User: The target is the molybdopterin synthase sulfur carrier subunit from Cyanobacteriota: MSNSSITITVKLFAAFSEAYGVSELTLELPPETPVSEVLERSIAQYPQLEQWRDRTRFGVNLEFVSPDTILTDGDEVVLIPPVSGG

The starting binder is a 124-residue nanobody: EVQLVESGGGVVQPGRSLRLSCAASGFALRLSGMHWVRQAPGKGLEWIGNIYISGHTAYNPSLKSLVTISRDDSTNTLYLQMNSLRAEDTAIYYCAKEEIVAIGIIIRYYLGYWGKGTLVTVSS

The two are predicted to dock like this:
Amino acid sequence: MSNSSITITVKLFAAFSEAYGVSELTLELPPETPVSEVLERSIAQYPQLEQWRDRTRFGVNLEFVSPDTILTDGDEVVLIPPVSGG
Amino acid sequence: EVQLVESGGGVVQPGRSLRLSCAASGFALRLSGMHWVRQAPGKGLEWIGNIYISGHTAYNPSLKSLVTISRDDSTNTLYLQMNSLRAEDTAIYYCAKEEIVAIGIIIRYYLGYWGKGTLVTVSS
């Protein structure tokens, strides 16, 4: 196998933590996964989160990042929903 | 039930292009990570690439210039375009679907459903 997975931590707030029932996840993902994939996987599992797709910001290791930012093993991801919207 | 059926394989001459199809049923293709993997005679599995739910793609660096993965959500079909085929590209080509396993707060994935494969033979 020339492919290996990465493992990341996801911090969840507001609608995301409510949907999952926890405030933190450990996710195994394929290599070269963009941070936006974390949101898309959440929506695939909990379709009600779709309403937040365009209003969610991404944090990786305490910095705001673009959705196309590639994750590396050990990264800490935060899905940052709008506070008042939800 | 989840089913994946690959097609489009056959005998092709070196230097030609070929597009493989993977017809999916039992789930919406766009809501799952999907992969192409191949196995040459007498070799282990070789990962070709994947398409993420977001639509981004990633490829095996050794194949990146030669392959393209796409999907058609309206027909629930995954594609692998292969260009400039070489004898070493002779293999059985599989599409595979990611599956999620949750153990408490730990979420892992594996390739849980595979098609039967389609044979591509590159021969002069």
């Amino acid at each position: 196998m020339s492919n290996s997975s990465i493992t990341i931590t996801v911090k969840l707030f507001a609608a995301f933590s409510e949907a999952y029932g926890v405030s933190e996840l450990t996710l195994e993902l394929p290599p070269e996964t963009p941070v936006s994939e974390v949101l898309e996987r959440s929506i695939a599992q909990y379709p009600q989160l779709e309403q937040w797709r365009d209003r969610t910001r991404f944090g990786v290791n305490l910095e705001f990042v673009s959705p196309d930012t590639i994750l590396t093993d050990g990264d800490e991801v935060v899905l940052i929903p709008p506070v008042s919207g939800g | 039930e989840v089913q994946l059926v690959e097609s489009g394989g056959g005998v092709v001459q070196p230097g030609r292009s070929l597009r493989l199809s993977c017809a999916a049923s039992g789930f919406a293709l766009r809501l799952s990570g999907m992969h192409w993997v191949r196995q040459a005679p007498g070799k282990g599995l070789e990962w070709i690439g994947n398409i993420y739910i977001s639509g981004h793609t990633a490829y095996n660096p050794s194949l990146k210039s030669l392959v393209t993965i796409s999907r058609d959500d309206s027909t629930n079909t995954l594609y692998l375009q292969m260009n400039s085929l070489r004898a070493e590209d002779t293999a059985i080509y599989y599409c595979a679907k990611e599956e999620i396993v949750a153990i408490g707060i730990i979420i892992r994935y594996y390739l849980g459903y595979w098609g039967k494969g389609t044979l591509v033979t590159v021969s002069s």

How does it sit on the target?

Reply: The binder's CDR3 runs along a target strand, pairing backbones with T26 and E28, while its E98 and R108 form salt bridges with target R41 and E28. CDR2 covers the target loop from P30 to P34 and the helix bearing E37, E40 and R41. Numbering is sequential along each chain, not by an antibody scheme.

Every structure and binding outcome here is computed, not measured. Each variant is made from and compared with the best design so far, called the reference.

User: Binder L31, in CDR1, just grazes target A44. Summarise the binding consequence of L31D.

Reply: Predicted binding is essentially unaltered. Aspartate also only brushes A44, so the position is probably too peripheral for its chemistry to matter much.

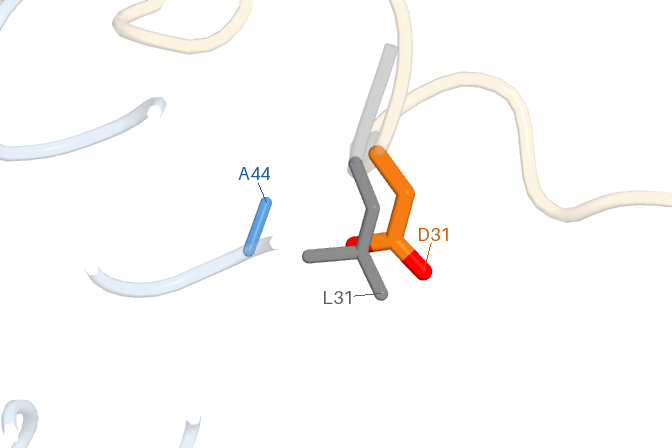
L31D beside target A44, with the old side chain gray, the new one orange and the target's residues blue. In every panel, a dashed line is a polar contact in that particular model; the text follows the consensus of the predictions, so the two can differ.

User: Binder I53, in CDR2, rests against target E37, E40 and R41, and its backbone hydrogen-bonds to E37. Does I53A tend to improve or spoil binding?

Reply: It tends to spoil predicted binding. No reliable bound structure emerges, but alanine is plausibly too short to cover the carbon stems of those charged side chains.

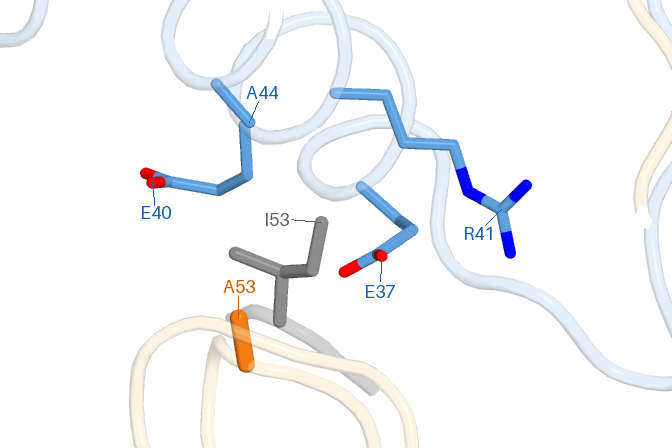
I53A with target E37, E40, R41 and A44.

User: Binder I105, in CDR3, touches target V22 and pairs backbones with T26. Classify the effect of I105L on binding as increased, decreased or unchanged.

Reply: About unchanged, as modelled. Leucine keeps both interactions, as suits a similar hydrophobic residue. Elsewhere, binder I106 gains contact with target T26, and binder Y109 loses target S5.

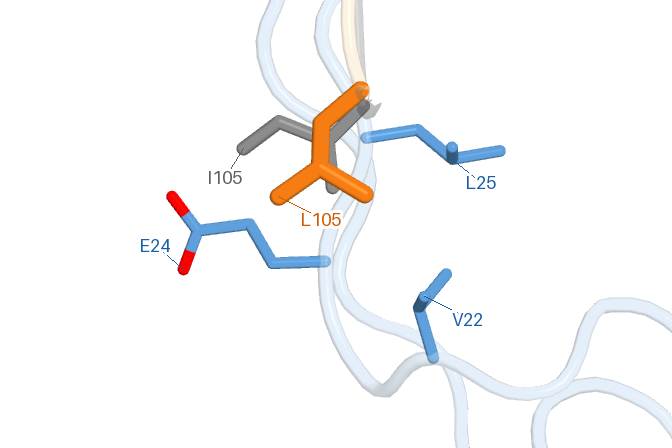
I105L near target V22, E24 and L25.

User: Binder S54, in CDR2, hydrogen-bonds to target E37 through both backbone and hydroxyl. Does S54K strengthen binding?

Reply: No, predicted binding gets weaker, and the pose is uncertain. Despite the acidic neighbours, lysine may be too long to sit this close to the helix.

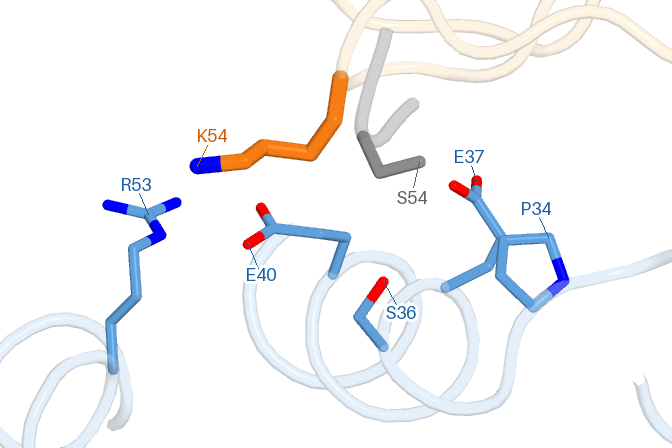
S54K among target P34, S36, E37 and E40.

User: Binder Y109, in CDR3, lies against target S5, E28, L29 and P30, with a backbone hydrogen bond to E28. Summarise the consequence of Y109W.

Reply: Computed binding is much the same. Tryptophan still covers E28, L29 and P30 and hydrogen-bonds to S5, though the backbone bond is lost. Another broad ring apparently does a similar job.

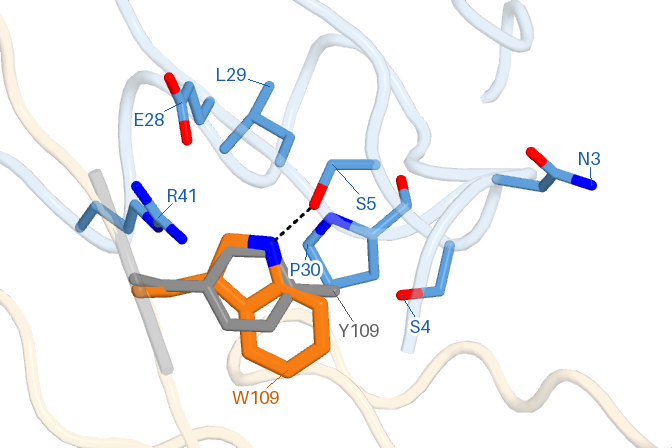
Y109W with target S5, E28, L29 and P30.

User: Binder H35, in CDR1, touches target P30, while binder S54 bonds to target E37. Does H35I/S54N improve or spoil binding?

Reply: It is predicted to spoil it badly. There is no trustworthy pose to inspect, and the loss cannot be assigned to either replacement alone.

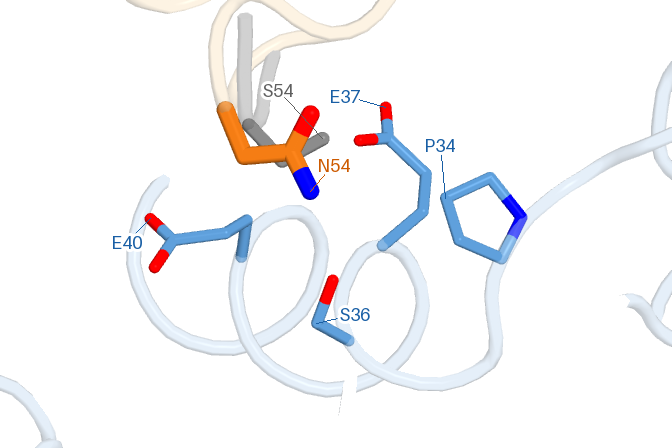
S54N laid onto the reference's pose, near target P34, S36, E37 and E40.

User: Binder H56 touches target P34 and hydrogen-bonds to D68, near where binder S54 holds target E37. Classify the effect of S54K/H56W.

Reply: Predicted binding is decreased, with no dependable placement of the binder. S54K is already unfavourable alone, and tryptophan does not rescue it; its own effect remains unclear.

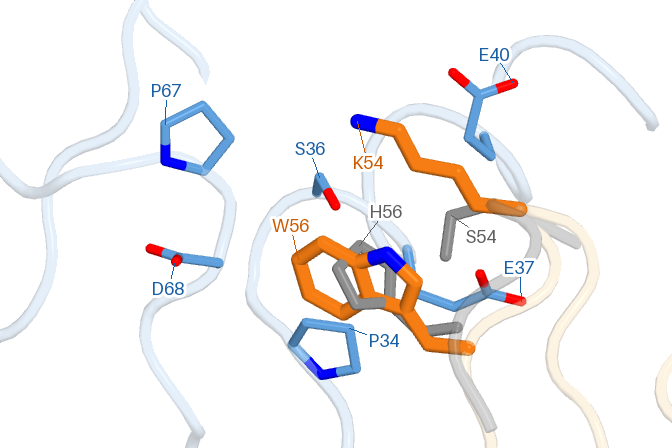
S54K/H56W with target P34, E37, E40 and D68.

User: Does I53K, replacing the binder isoleucine that covers target E37, E40 and R41, strengthen binding?

Reply: No, modelled binding gets far weaker, and the contacts cannot be read reliably. Lysine could pair with a glutamate in principle, but target R41 may repel it, and the branched hydrophobic shape is gone.

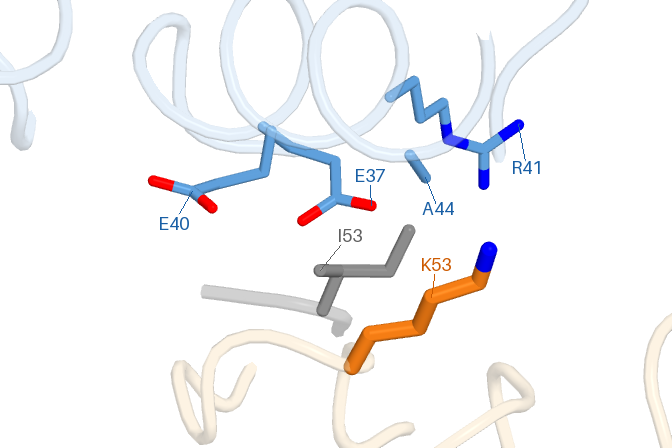
I53K facing target E37, E40, R41 and A44.

User: Summarise the consequence of I53Q, at that same helix contact.

Reply: Reduced binding is predicted, again without a settled pose. Small, charged and neutral polar replacements all fall short, suggesting that this spot prefers isoleucine's nonpolar bulk.

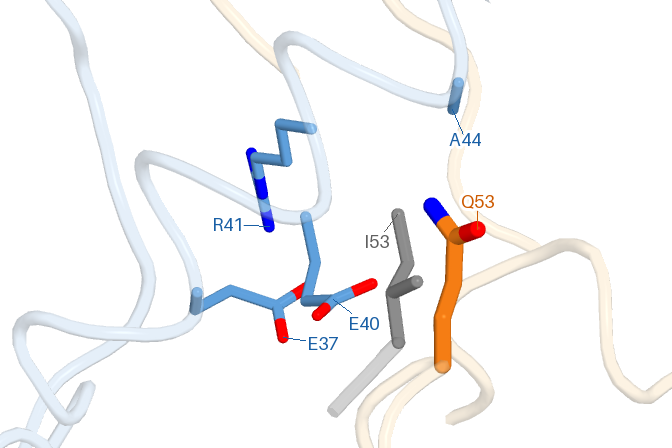
I53Q beside target E37, E40, R41 and A44.

User: Does Y109V, replacing the binder ring that spans target S5 and E28 to P30, improve or spoil binding?

Reply: It is expected to spoil it severely. The bound arrangement is uncertain, but short, beta-branched valine probably cannot reach across to P30.

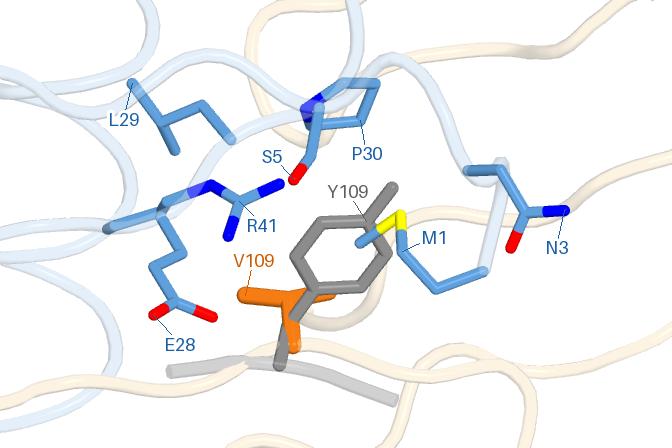
Y109V with target S5, E28, L29 and P30.

User: Classify the effect of S54V, which replaces the binder serine hydrogen-bonded to target E37.

Reply: Predicted binding is greatly increased, and this variant becomes the reference. Valine keeps the backbone bond to E37 and nestles against target S36, E37 and E40. A compact nonpolar group seems worth more here than a hydroxyl bond for which water competes. Even acidic residues offer carbon surface to cover.

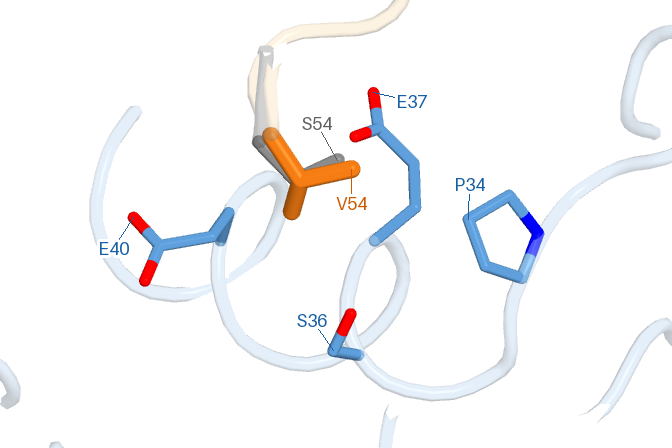
S54V among target P34, S36, E37 and E40.

User: Binder I107 touches target L25 and L27 and pairs backbones with T26 and E28; binder Y109 reaches target S5 and E28 to P30. With S54V carried forward, does I107H/Y109V strengthen binding?

Reply: No, computed binding gets much weaker. Histidine keeps the strand contacts and adds target Y20, but V109 retains only E28, and binder V54 no longer rests against target E37. Y109V is damaging alone and could explain the loss, leaving histidine's effect unknown.

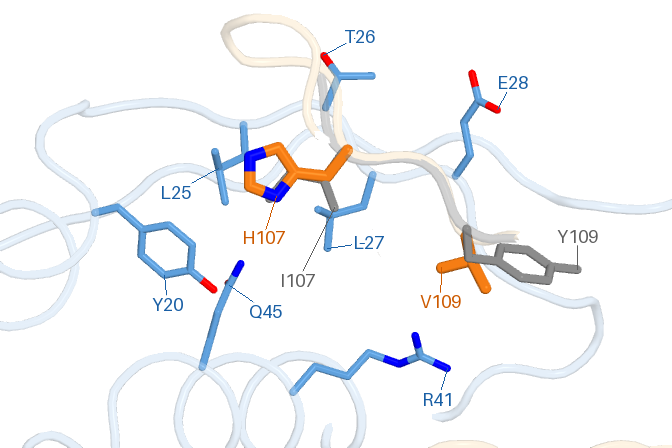
I107H/Y109V with target Y20 and L25 to E28.

User: Summarise the consequence of I105Y, where the binder meets target V22 and the backbone of T26.

Reply: Predicted binding is roughly unaltered. Tyrosine keeps the backbone bond but loses V22, and binder V54 eases off target E37. The V22 contact therefore looks dispensable.

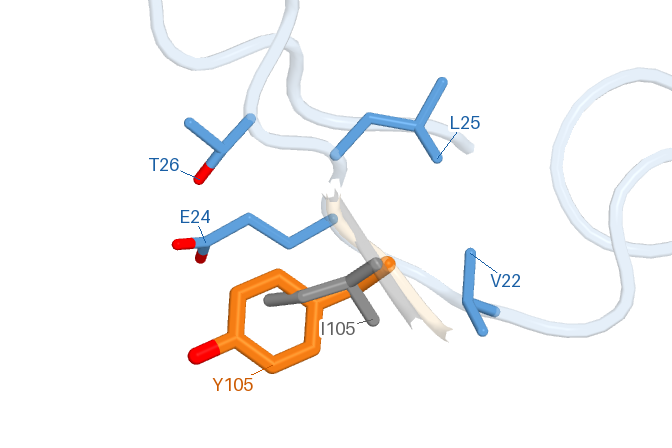
I105Y near target V22, E24, L25 and T26.

User: Does Y109L, at the binder position covering target S5 and E28 to P30, improve or spoil binding?

Reply: It seems to do neither in the prediction. Leucine keeps the backbone bond and touches E28 and P30. Binder H35 and N50 gain contact with target P30, and binder W47 with target P31, while V54 loses its packing against E37. Unlike valine, leucine reaches P30, so reach may matter more than aromaticity.

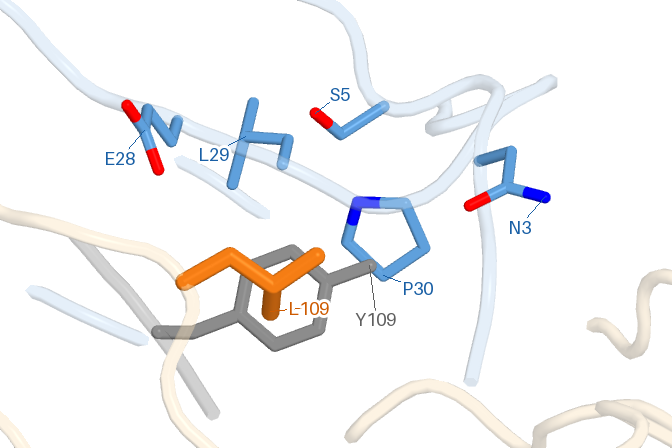
Y109L with target S5, E28, L29 and P30.

User: Binder Y52, in CDR2, now lies over target P30, E32, T33, P34 and E37, hydrogen-bonding to P31 and T33. Binder I105 meets target V22 and T26. Classify the effect of Y52W/I105P.

Reply: Modelled binding is increased, so both replacements join S54V in the reference. Tryptophan covers E32, T33, P34 and E37 and bonds to T33, but loses P30 and P31. Proline gives up V22 yet keeps the T26 backbone bond, presumably through its carbonyl, since it has no amide hydrogen. Binder H56 settles against target D68, while binder A58 leaves target E32. The larger ring or a stiffer CDR3 could be responsible, but neither is isolated.

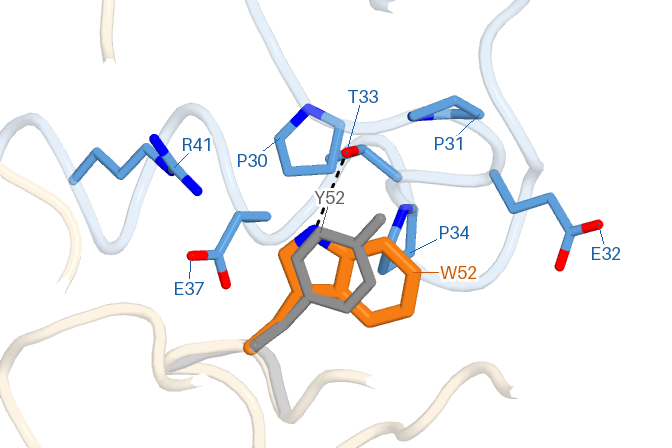
Y52W with target P30 to P34 and E37.

User: Binder I106, in CDR3, only skims target T26. Does I106T strengthen binding?

Reply: No, predicted binding gets weaker. Threonine actually makes fuller contact with T26, so the contacts do not explain the loss.

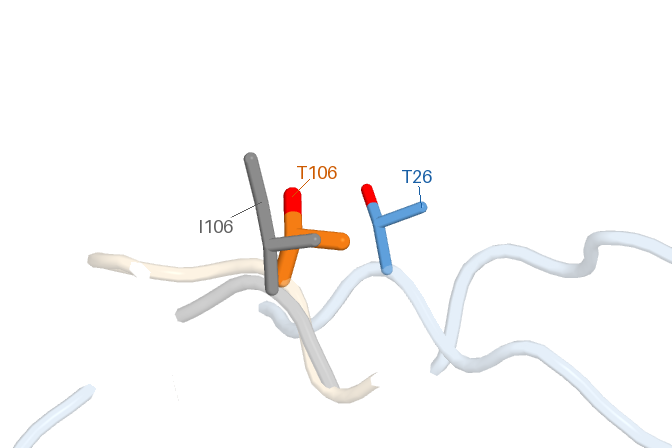
I106T beside target T26.

User: Binder W52 covers target E32 to P34 and E37 and hydrogen-bonds to T33. Summarise the consequence of W52F.

Reply: Enhanced binding is predicted, and this becomes the reference. Phenylalanine loses the hydrogen bond but covers the same residues plus target P30. Binder A58 regains target E32, while V54 and H56 lose their packing against target E37 and D68, respectively. The smaller ring probably fits better between the loop's prolines.

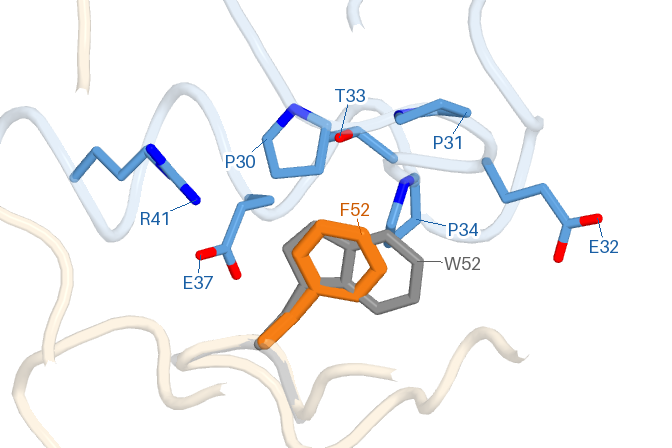
W52F with target P30 to P34 and E37.

User: Binder I53 covers target E37, E40 and R41, and binder Y109 spans target S5 and E28 to P30. Does I53T/Y109N improve or spoil binding?

Reply: It is predicted to spoil it greatly. Both backbone bonds survive and threonine adds a hydrogen bond to E37, but T53 now touches only E37, and N109 only E28. Lost nonpolar coverage is the likely cause, though each replacement's share is unknown.

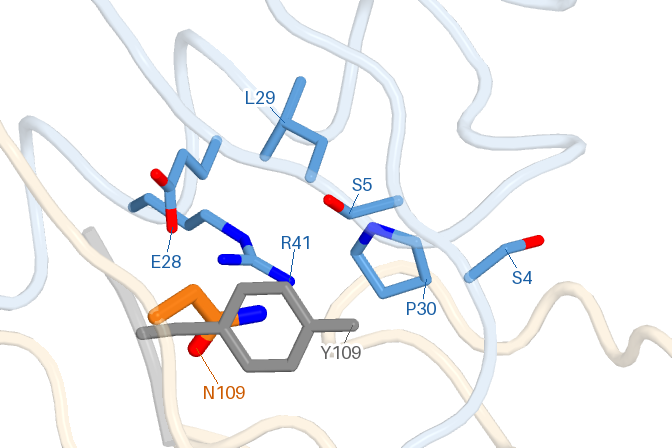
Y109N near target S5, E28, L29 and P30.

User: Binder L31 still lightly brushes target A44. Classify the effect of L31N.

Reply: Computed binding is about unchanged. Asparagine makes the same marginal contact, which fits a tolerant position at the rim.

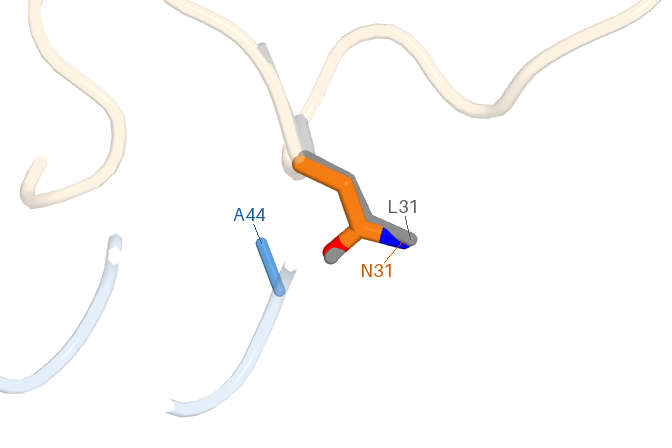
L31N beside target A44.

User: Which design is best overall, and what does this target want from a binder?

Reply: The best carries Y52F/S54V/I105P relative to the start: EVQLVESGGGVVQPGRSLRLSCAASGFALRLSGMHWVRQAPGKGLEWIGNIFIVGHTAYNPSLKSLVTISRDDSTNTLYLQMNSLRAEDTAIYYCAKEEIVAIGPIIRYYLGYWGKGTLVTVSS

Its predicted binding is far better than the starting design's, and its interface is modelled with confidence.

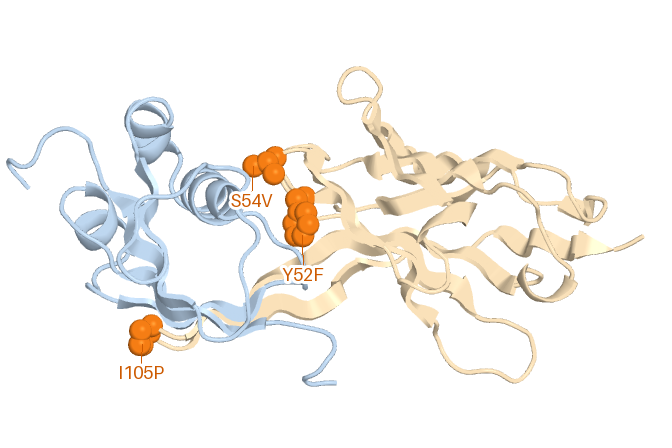
The final complex, with the target pale blue, the binder pale orange and side chains that differ from the start as orange spheres.

The predictions favor well-fitted nonpolar side chains in CDR2, even against a charged surface. Binder position 52 suits an aromatic ring over the target's P30 to P34 loop, with phenylalanine ahead of tryptophan. Position 53 suits isoleucine and position 54 compact valine, both lying against the helix while their backbones bond to target E37.

In CDR3, they favor backbone pairing of binder 105 and 107 with target T26 and E28, and a hydrophobic residue at 109 long enough to reach target P30: tyrosine, tryptophan or leucine. The salt bridges from binder E98 and R108 persist, though no variant tests them. Binder positions 31 and 105 tolerate the replacements tried.

The predictions argue against lysine at binder 53 or 54 despite the nearby glutamates, a small or polar residue at 53, valine at 109 and threonine at 106.